The target is a conserved plasmid protein from Treponema primitia.

Target sequence: MGYEIRFLDSALEDVDSIIVYLSQFYPSTPQKFLDALERCTVNLKNNPVMYALYPDNPAFRRVVLSDYLVFYKVDEEKSLVEIYRILHGSRNLSQNIPEQGSQ

Starting nanobody, numbered sequentially along the chain: QVQLVESGGGLVQAGGSLRLSCAASGSISSINIMGWYRQAPGKQRELVATINSDGGTAYADSVKGRFTISRDNAKNTVYLQMNSLKPEDTAVYYCRHFDLGGTSANSYWGQGTQVTVSS

A model of the two together, with the target as the first chain:
């Protein structure tokens, strides 16, 4: 039993921005983030409900990867995990992940 | 899938230079990060340099000013120019390709190429 992963364009843009930002510091910093993201996708393919519902908007589930949060939804009918955003935990999450019913 | 072929390692005297190459083939996404890692005997693998698909680069402090990473996107090949080599640079050097597509986030590793710097 395996789910497919889909990164929405917003999530791909988030990762690109994160890599650019982290590359200003030490080269190991973006590497640790990428390793964690890769492990996250493996986990999600095997168990898409492994991570908790996001309390402020339970349409999403939330994974903690170091200082970053991955927001995703599970489409059980399509056996699909959709990754919507990857945001730094210090950001204003309500502006980037609506609390209710976002389209 | 992505396959990586490394080349350019060898034996060199301290103060000398080597150029490593890593050719990537297969299905390569527009968002990708290529890099070089190294592992000396008995030590953990460490990041040496990275280059993203837009050409942005980063270097370990131990190699800044001596090593230069570059890429040829038409050939999907990344290079590591290593100048002013020191015995401490002796290691197996590995190429890594992290590929972020719409349906995957995967890394691929080369088999490694030995660099030996004699005093």
């Amino acid at each position: 039993m395996g789910y497919e992963i889909r990164f929405l364009d917003s999530a791909l843009e988030d990762v690109d921005s994160i890599i650019v930002y982290l590359s200003q510091f030490y080269p190991s910093t973006p590497q640790k983030f990428l390793d964690a993201l890769e492990r996250c996708t493996v986990n999600l393919k095997n168990n898409p409900v492994m991570y908790a519902l996001y309390p402020d908007n339970p349409a999403f589930r939330r994974v903690v990867l170091s200082d970053y949060l991955v927001f995703y939804k599970v489409d059980e009918e399509k056996s699909l995990v959709e990754i919507y955003r990857i945001l730094h935990g210090s950001r204003n999450l309500s502006q980037n992940i609506p609390e209710q019913g976002s389209q | 899938q992505v396959q990586l072929v490394e080349s350019g390692g060898g034996l060199v005297q301290a103060g000398g230079s080597l150029r490593l190459s890593c050719a990537a083939s297969g299905s390569i996404s527009s968002i990708n990060i290529m890099g070089w890692y190294r592992q000396a005997p008995g030590k953990q693998r460490e990041l040496v340099a990275t280059i993203n698909s837009d050409g942005g680069t980063a270097y370990a402090d131990s190699v800044k000013g001596r090593f230069t990473i570059s890429r040829d996107n038409a050939k999907n090949t990344v290079y590591l120019q290593m100048n002013s080599l020191k015995p401490e640079d002796t290691a197996v050097y590995y190429c890594r390709h992290f590929d972020l597509g719409g349906t995957s986030a995967n890394s691929y590793w080369g088999q490694g190429t030995q660099v030996t710097v004699s005093s």

All structures and outcomes here are computed rather than measured, with each effect drawn from a comparison of predicted interfaces.

## Mutant 1: Y59R + T103I + S104G

The binder's Y59 in CDR2 grazes target P27, while T103 and S104 in CDR3 brush target I5 and F7. What does Y59R + T103I + S104G do to binding?

Prediction: It impairs it. The mutant cannot be placed reliably on the target, and such light original contacts do not explain why. The starting design remains the baseline.

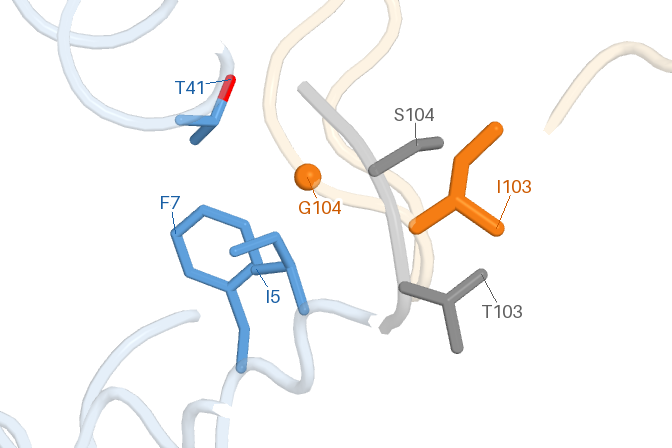
T103I and S104G overlaid on the baseline pose near target I5, F7 and T41, with old side chains gray, new ones orange and target residues blue. Each close-up shows one of several predicted models, with close polar atoms joined by dashes; the text counts only contacts that most of the models share.

## Mutant 2: R96K

The binder's R96 in CDR3 hydrogen-bonds to target Q31 and forms a salt bridge with D35. Is R96K a favourable change for binding?

Prediction: Yes, favourable. Lysine keeps the positive charge and the bridge to D35 but gives up the hydrogen bond, so the contacts alone do not account for the gain. R96K enters the baseline.

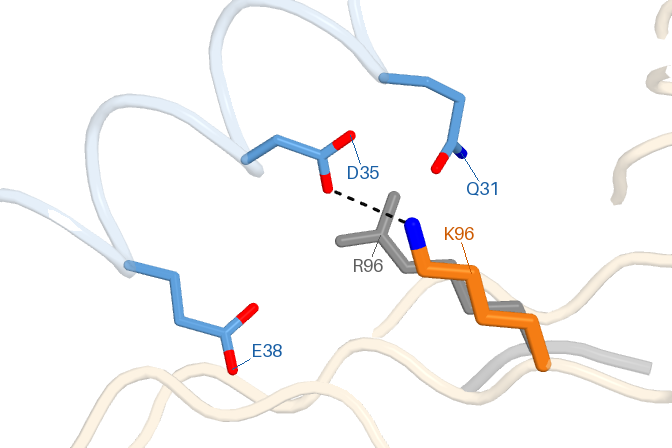
R96K beside target Q31, D35 and E38.

## Mutant 3: S104R

The binder's S104 only skims target F7. Would you expect S104R to help engage the target?

Prediction: No, it should hinder engagement greatly. No dependable pose emerges. A long, charged side chain may disturb the CDR3 loop, though no contact shows this. Serine stays.

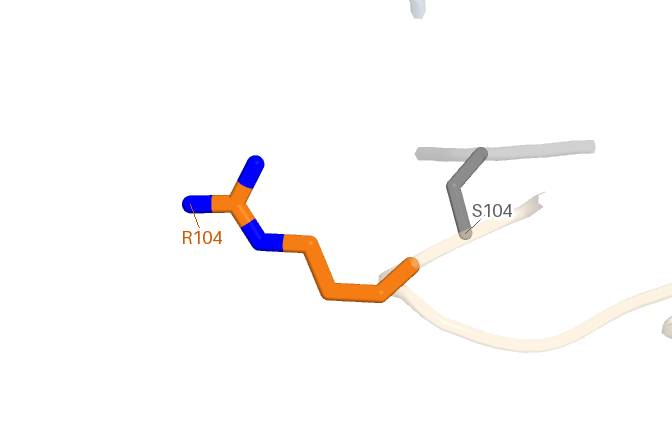
S104R overlaid on the baseline pose, with no target residue near enough to be drawn.

## Mutant 4: Y59F + F98S + T103S

The binder's F98 in CDR3 rests against L34 on a target helix, while Y59 and T103 lightly touch P27 and I5. How does Y59F + F98S + T103S affect complex formation?

Prediction: It is strongly disfavoured, and the binder's placement becomes uncertain. Losing nonpolar cover over L34 is a plausible cause, but the three mutations cannot be separated. None is kept.

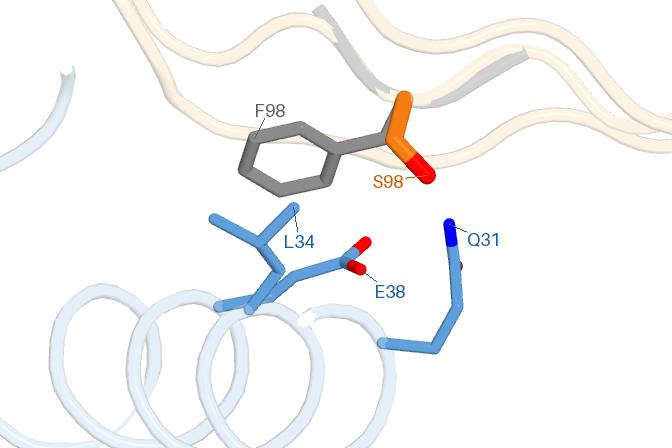
F98S overlaid on the baseline pose near target Q31, L34 and E38.

## Mutant 5: N52V + G101R + T103V

The binder's N52 in CDR2 brushes target I19 and S23. In CDR3, G101 brushes F7 and L12, and T103 grazes I5. Which binds more strongly, N52V + G101R + T103V or the baseline?

Prediction: The baseline, which therefore stands. R101 bridges to target D9 and leans on L12, the valines make only faint contact, and binder K96 gains a bridge to E38. However, the pose shifts: framework Y37 loses its hydrogen bond to target Q31, framework L47 moves from P27 and S28 to Q31, and binder D54 nears the like-charged D16. These costs may outweigh the new salt bridges.

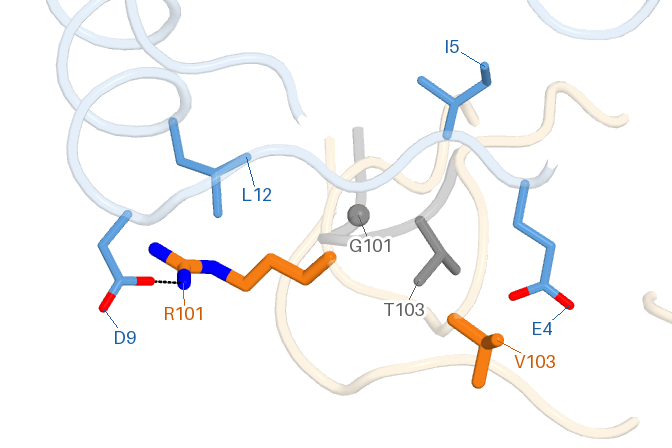
G101R and T103V beside target E4, I5, D9 and L12.

## Mutant 6: A58V

The binder's A58 in CDR2 sits against target P27. With A58V, would the complex be more or less stable?

Prediction: Much less stable. The mutant has no trustworthy pose, perhaps because branched valine crowds the rigid proline where a methyl group fits. The baseline keeps alanine.

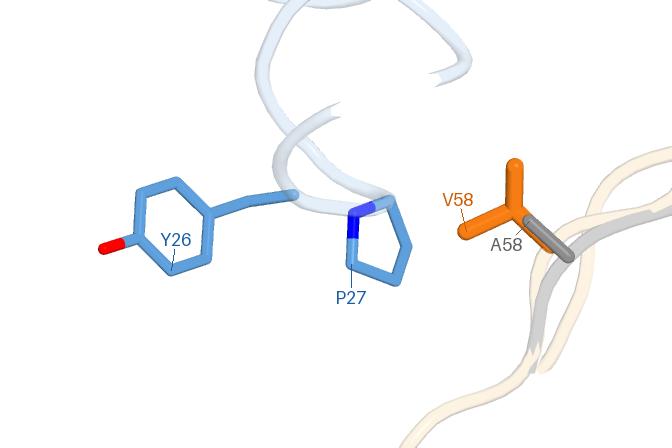
A58V overlaid on the baseline pose near target Y26 and P27.

## Mutant 7: G102R

The binder's G102 in CDR3 hydrogen-bonds, backbone to backbone, with F7 on a target strand. What is the effect of G102R on binding?

Prediction: It improves it. The backbone bond survives, and arginine adds a salt bridge to target D9. That pairing probably outweighs both the nearby positive charge of target R6 and the loss of contact between binder A105 and F7. G102R is carried forward.

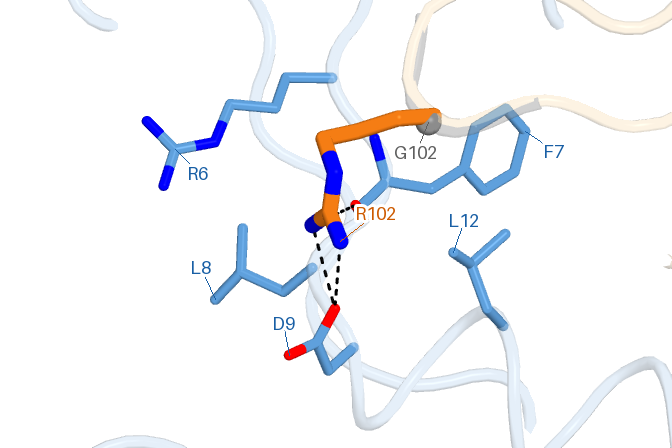
G102R beside target R6, F7, L8, D9 and L12.

## Mutant 8: K96R + T103I

The binder's K96 pairs with target D35, and T103 just reaches I5. Could K96R + T103I be a favourable change?

Prediction: No, unfavourable. Arginine keeps the salt bridge and recovers the hydrogen bond to Q31, I103 still only grazes I5, and binder F98 gains contact with E38. These contacts do not explain the decline, though it agrees with the earlier preference for lysine. Both mutations are dropped.

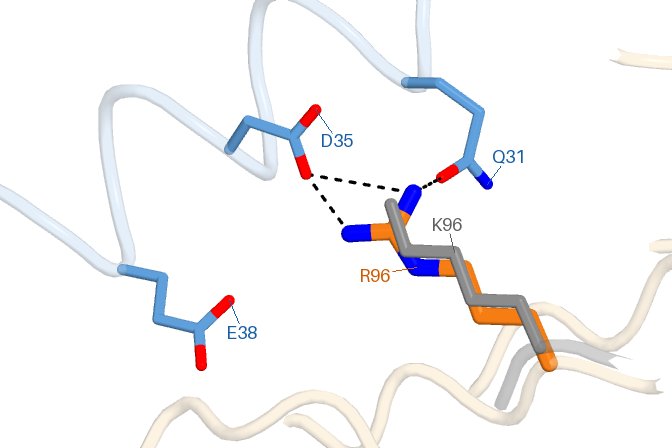
K96R beside target Q31, D35 and E38.

## Mutant 9: L100W

The binder's L100 in CDR3 nestles against the hydrophobic target residues F7, L12 and V15. Should L100W help the binder engage?

Prediction: No, it should be a severe hindrance. No convincing pose is found. Tryptophan suits nonpolar surroundings, but its double ring is probably too large for this space. The baseline is unchanged.

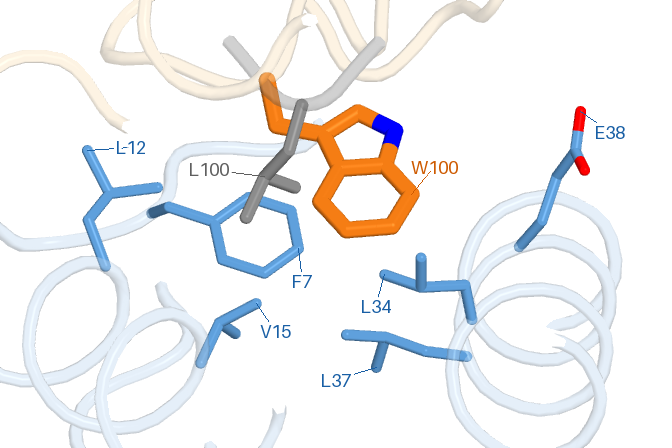
L100W beside target F7, L12, V15, L34, L37 and E38.

## Mutant 10: D54R + A58S + L100V

The binder's D54 in CDR2 has no lasting target contact, A58 lies against P27, and L100 meets F7, L12 and V15. What happens to complex formation with D54R + A58S + L100V?

Prediction: It is favoured. R54 forms a salt bridge with target D16 and lies along V20, S58 stays on P27, and V100 retains V15. Elsewhere, binder I31 reaches D16, I33 reaches P30, and N52 hydrogen-bonds to S23. Reversing the charge near acidic D16 is an appealing explanation, but no mutant isolates it. All three join the baseline.

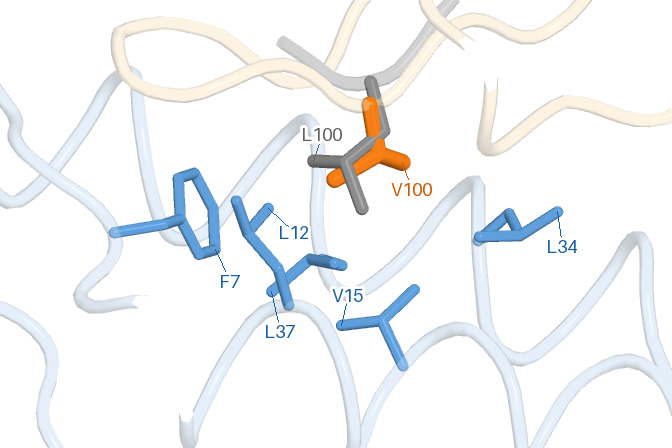
L100V beside target F7, L12, V15, L34 and L37.

## Mutant 11: F98T

The binder's F98 now contacts target L34 and E38. Does F98T or the baseline bind more strongly?

Prediction: Neither; they look about equivalent. Threonine keeps L34 and hydrogen-bonds to Q31, while binder K96 exchanges its own bond to Q31 for simple contact. Binder N52 gains I19 and V100 gains F7, but A105 loses F7 and L37. The trades seem to cancel, and the baseline retains F98.

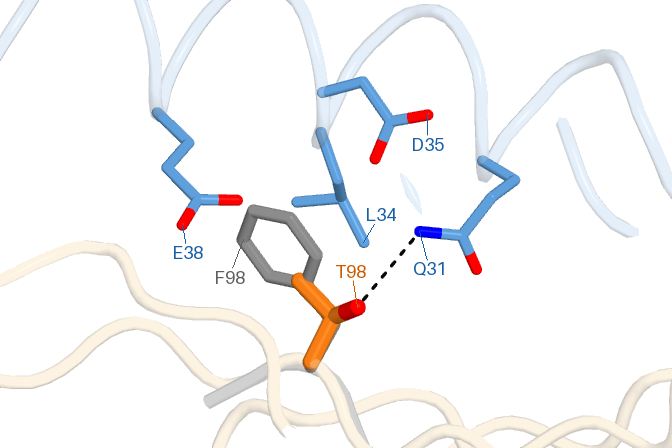
F98T beside target Q31, L34, D35 and E38.

## Mutant 12: R54P + S58P + S107R

The binder's R54 bridges to target D16 and touches V20, S58 meets P27, and S107 in CDR3 hydrogen-bonds to E38 through backbone and side chain. Would R54P + S58P + S107R make the complex more or less stable?

Prediction: Far less stable. R107 keeps the backbone bond and bridges to D35 and E38, and the prolines still touch V20 and P27, but the D16 bridge disappears. That loss, or strain from two prolines in CDR2, may be responsible. The set is discarded.

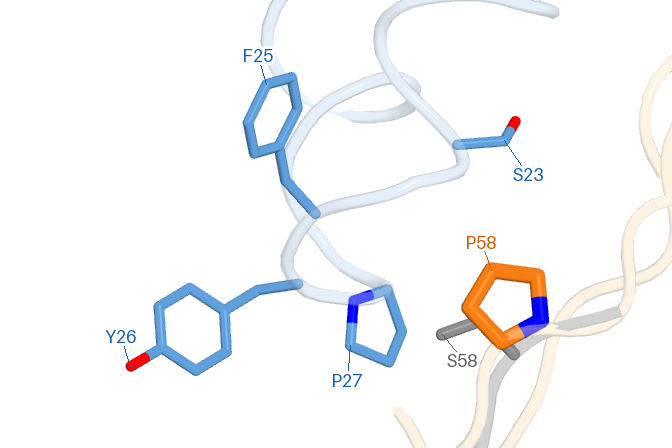
S58P beside target S23, F25, Y26 and P27.

## Mutant 13: A105L

The binder's A105 in CDR3 fits against target F7 and L37. How does A105L change binding?

Prediction: It impairs it. Leucine keeps those contacts and reaches E38, and binder R102 gains a hydrogen bond to the F7 backbone. Yet binder I33 loses L34, and K96 loses its bonds to Q31 and D35. The extra bulk may push the binder off that helix, so alanine stays.

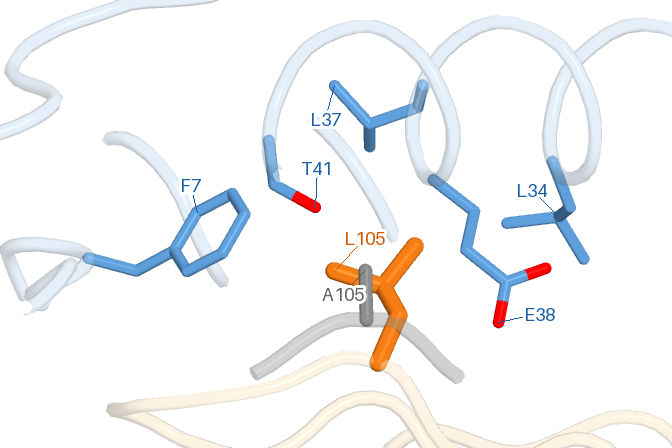
A105L beside target F7, L34, L37, E38 and T41.

## Mutant 14: S53E + F98Y + G101F

The binder's S53 in CDR2 grazes target D16, F98 lies on L34 and E38, and G101 skims F7 and L12. Would S53E + F98Y + G101F be favourable for binding?

Prediction: No, highly unfavourable. The mutant's position is too uncertain to read contacts from. Glutamate could repel D16, or the larger residues could crowd CDR3, but the cause is unresolved. None is adopted.

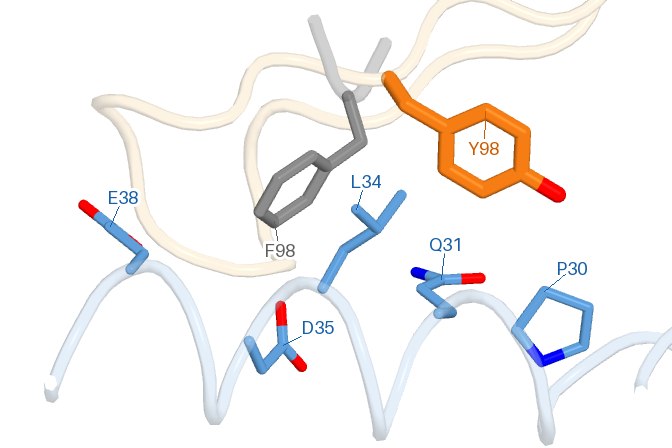
F98Y beside target P30, Q31, L34, D35 and E38.

## Mutant 15: I33K

The binder's I33 in CDR1 presses against target P30 and L34. Would you expect I33K to aid engagement?

Prediction: No, it should hinder it. Lysine touches the same residues but finds no salt bridge, so its charge is probably costly in this nonpolar spot. Although binder F98 gains D35, R54 loses V20 and K96 loses its hydrogen bond to Q31. The baseline holds.

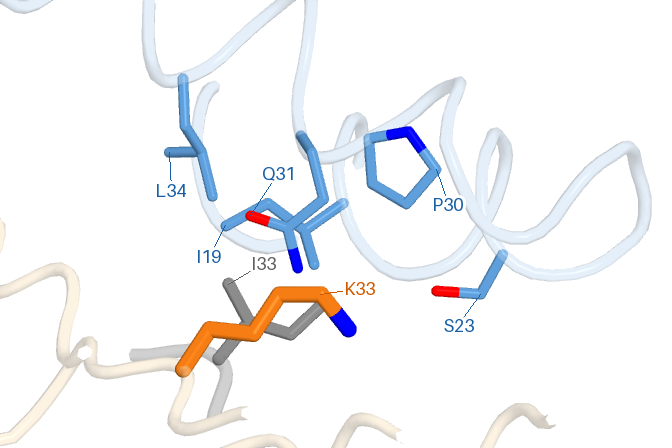
I33K beside target I19, S23, P30, Q31 and L34.

## Mutant 16: I33L + G101S

The binder's I33 covers target P30 and L34, while G101 has only glancing contact with F7 and L12. How does complex formation respond to I33L + G101S?

Prediction: It is favoured. Leucine keeps P30 and L34 and adds Q31, S101 remains a light contact, and binder V100 regains F7. Closer nonpolar packing may explain the gain, though neither mutation can take sole credit. Both are kept.

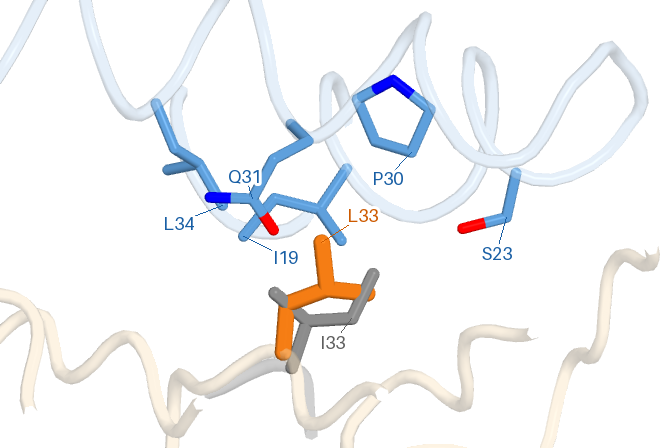
I33L beside target I19, S23, P30, Q31 and L34.

## The design and its target

Mutant 16 is the best design overall. It carries I33L + D54R + A58S + R96K + L100V + G101S + G102R, has a confidently modelled interface, and is predicted to bind far better than the starting nanobody.

Final sequence: QVQLVESGGGLVQAGGSLRLSCAASGSISSINLMGWYRQAPGKQRELVATINSRGGTSYADSVKGRFTISRDNAKNTVYLQMNSLKPEDTAVYYCKHFDVSRTSANSYWGQGTQVTVSS

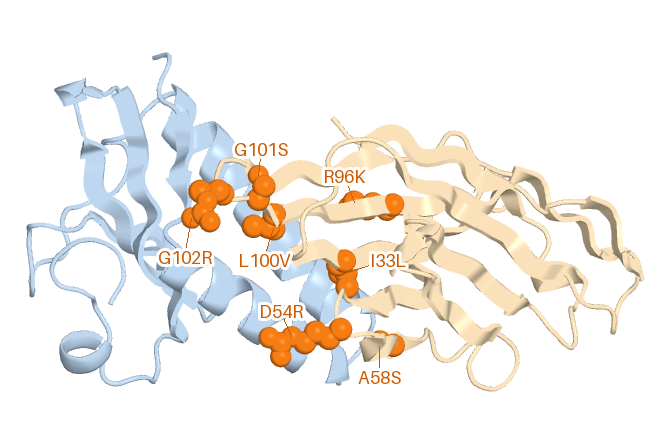
The whole final complex, with the target pale blue, the binder pale orange and side chains that differ from the start as orange spheres.

The predictions favour positive binder residues facing the target's acidic ones: R102 at D9, R54 at D16, and K96, in preference to arginine, at D35. Hydrogen bonds complete the polar fit, linking the backbones of binder R102 and target F7, binder N52 to S23, S58 to the F25 backbone, and S107 to E38.

Over the target's hydrophobic surface, they favour modestly sized nonpolar side chains. Binder I31 meets L12, L33 covers P30 and L34, V100 meets F7 and V15, and A105 fits against F7 and L37. Binder F98 also covers L34, though threonine does about as well there. Target P27 is met by binder L47, T50 and a small residue at 58.

In the binder, the predictions argue against valine at 58, tryptophan at 100, leucine at 105, lysine at 33 and arginine at 104. Prolines in CDR2 and large residues at 101 are also suspect, though they appear only alongside other mutations. New salt bridges seem to pay off only when the surrounding fit is preserved.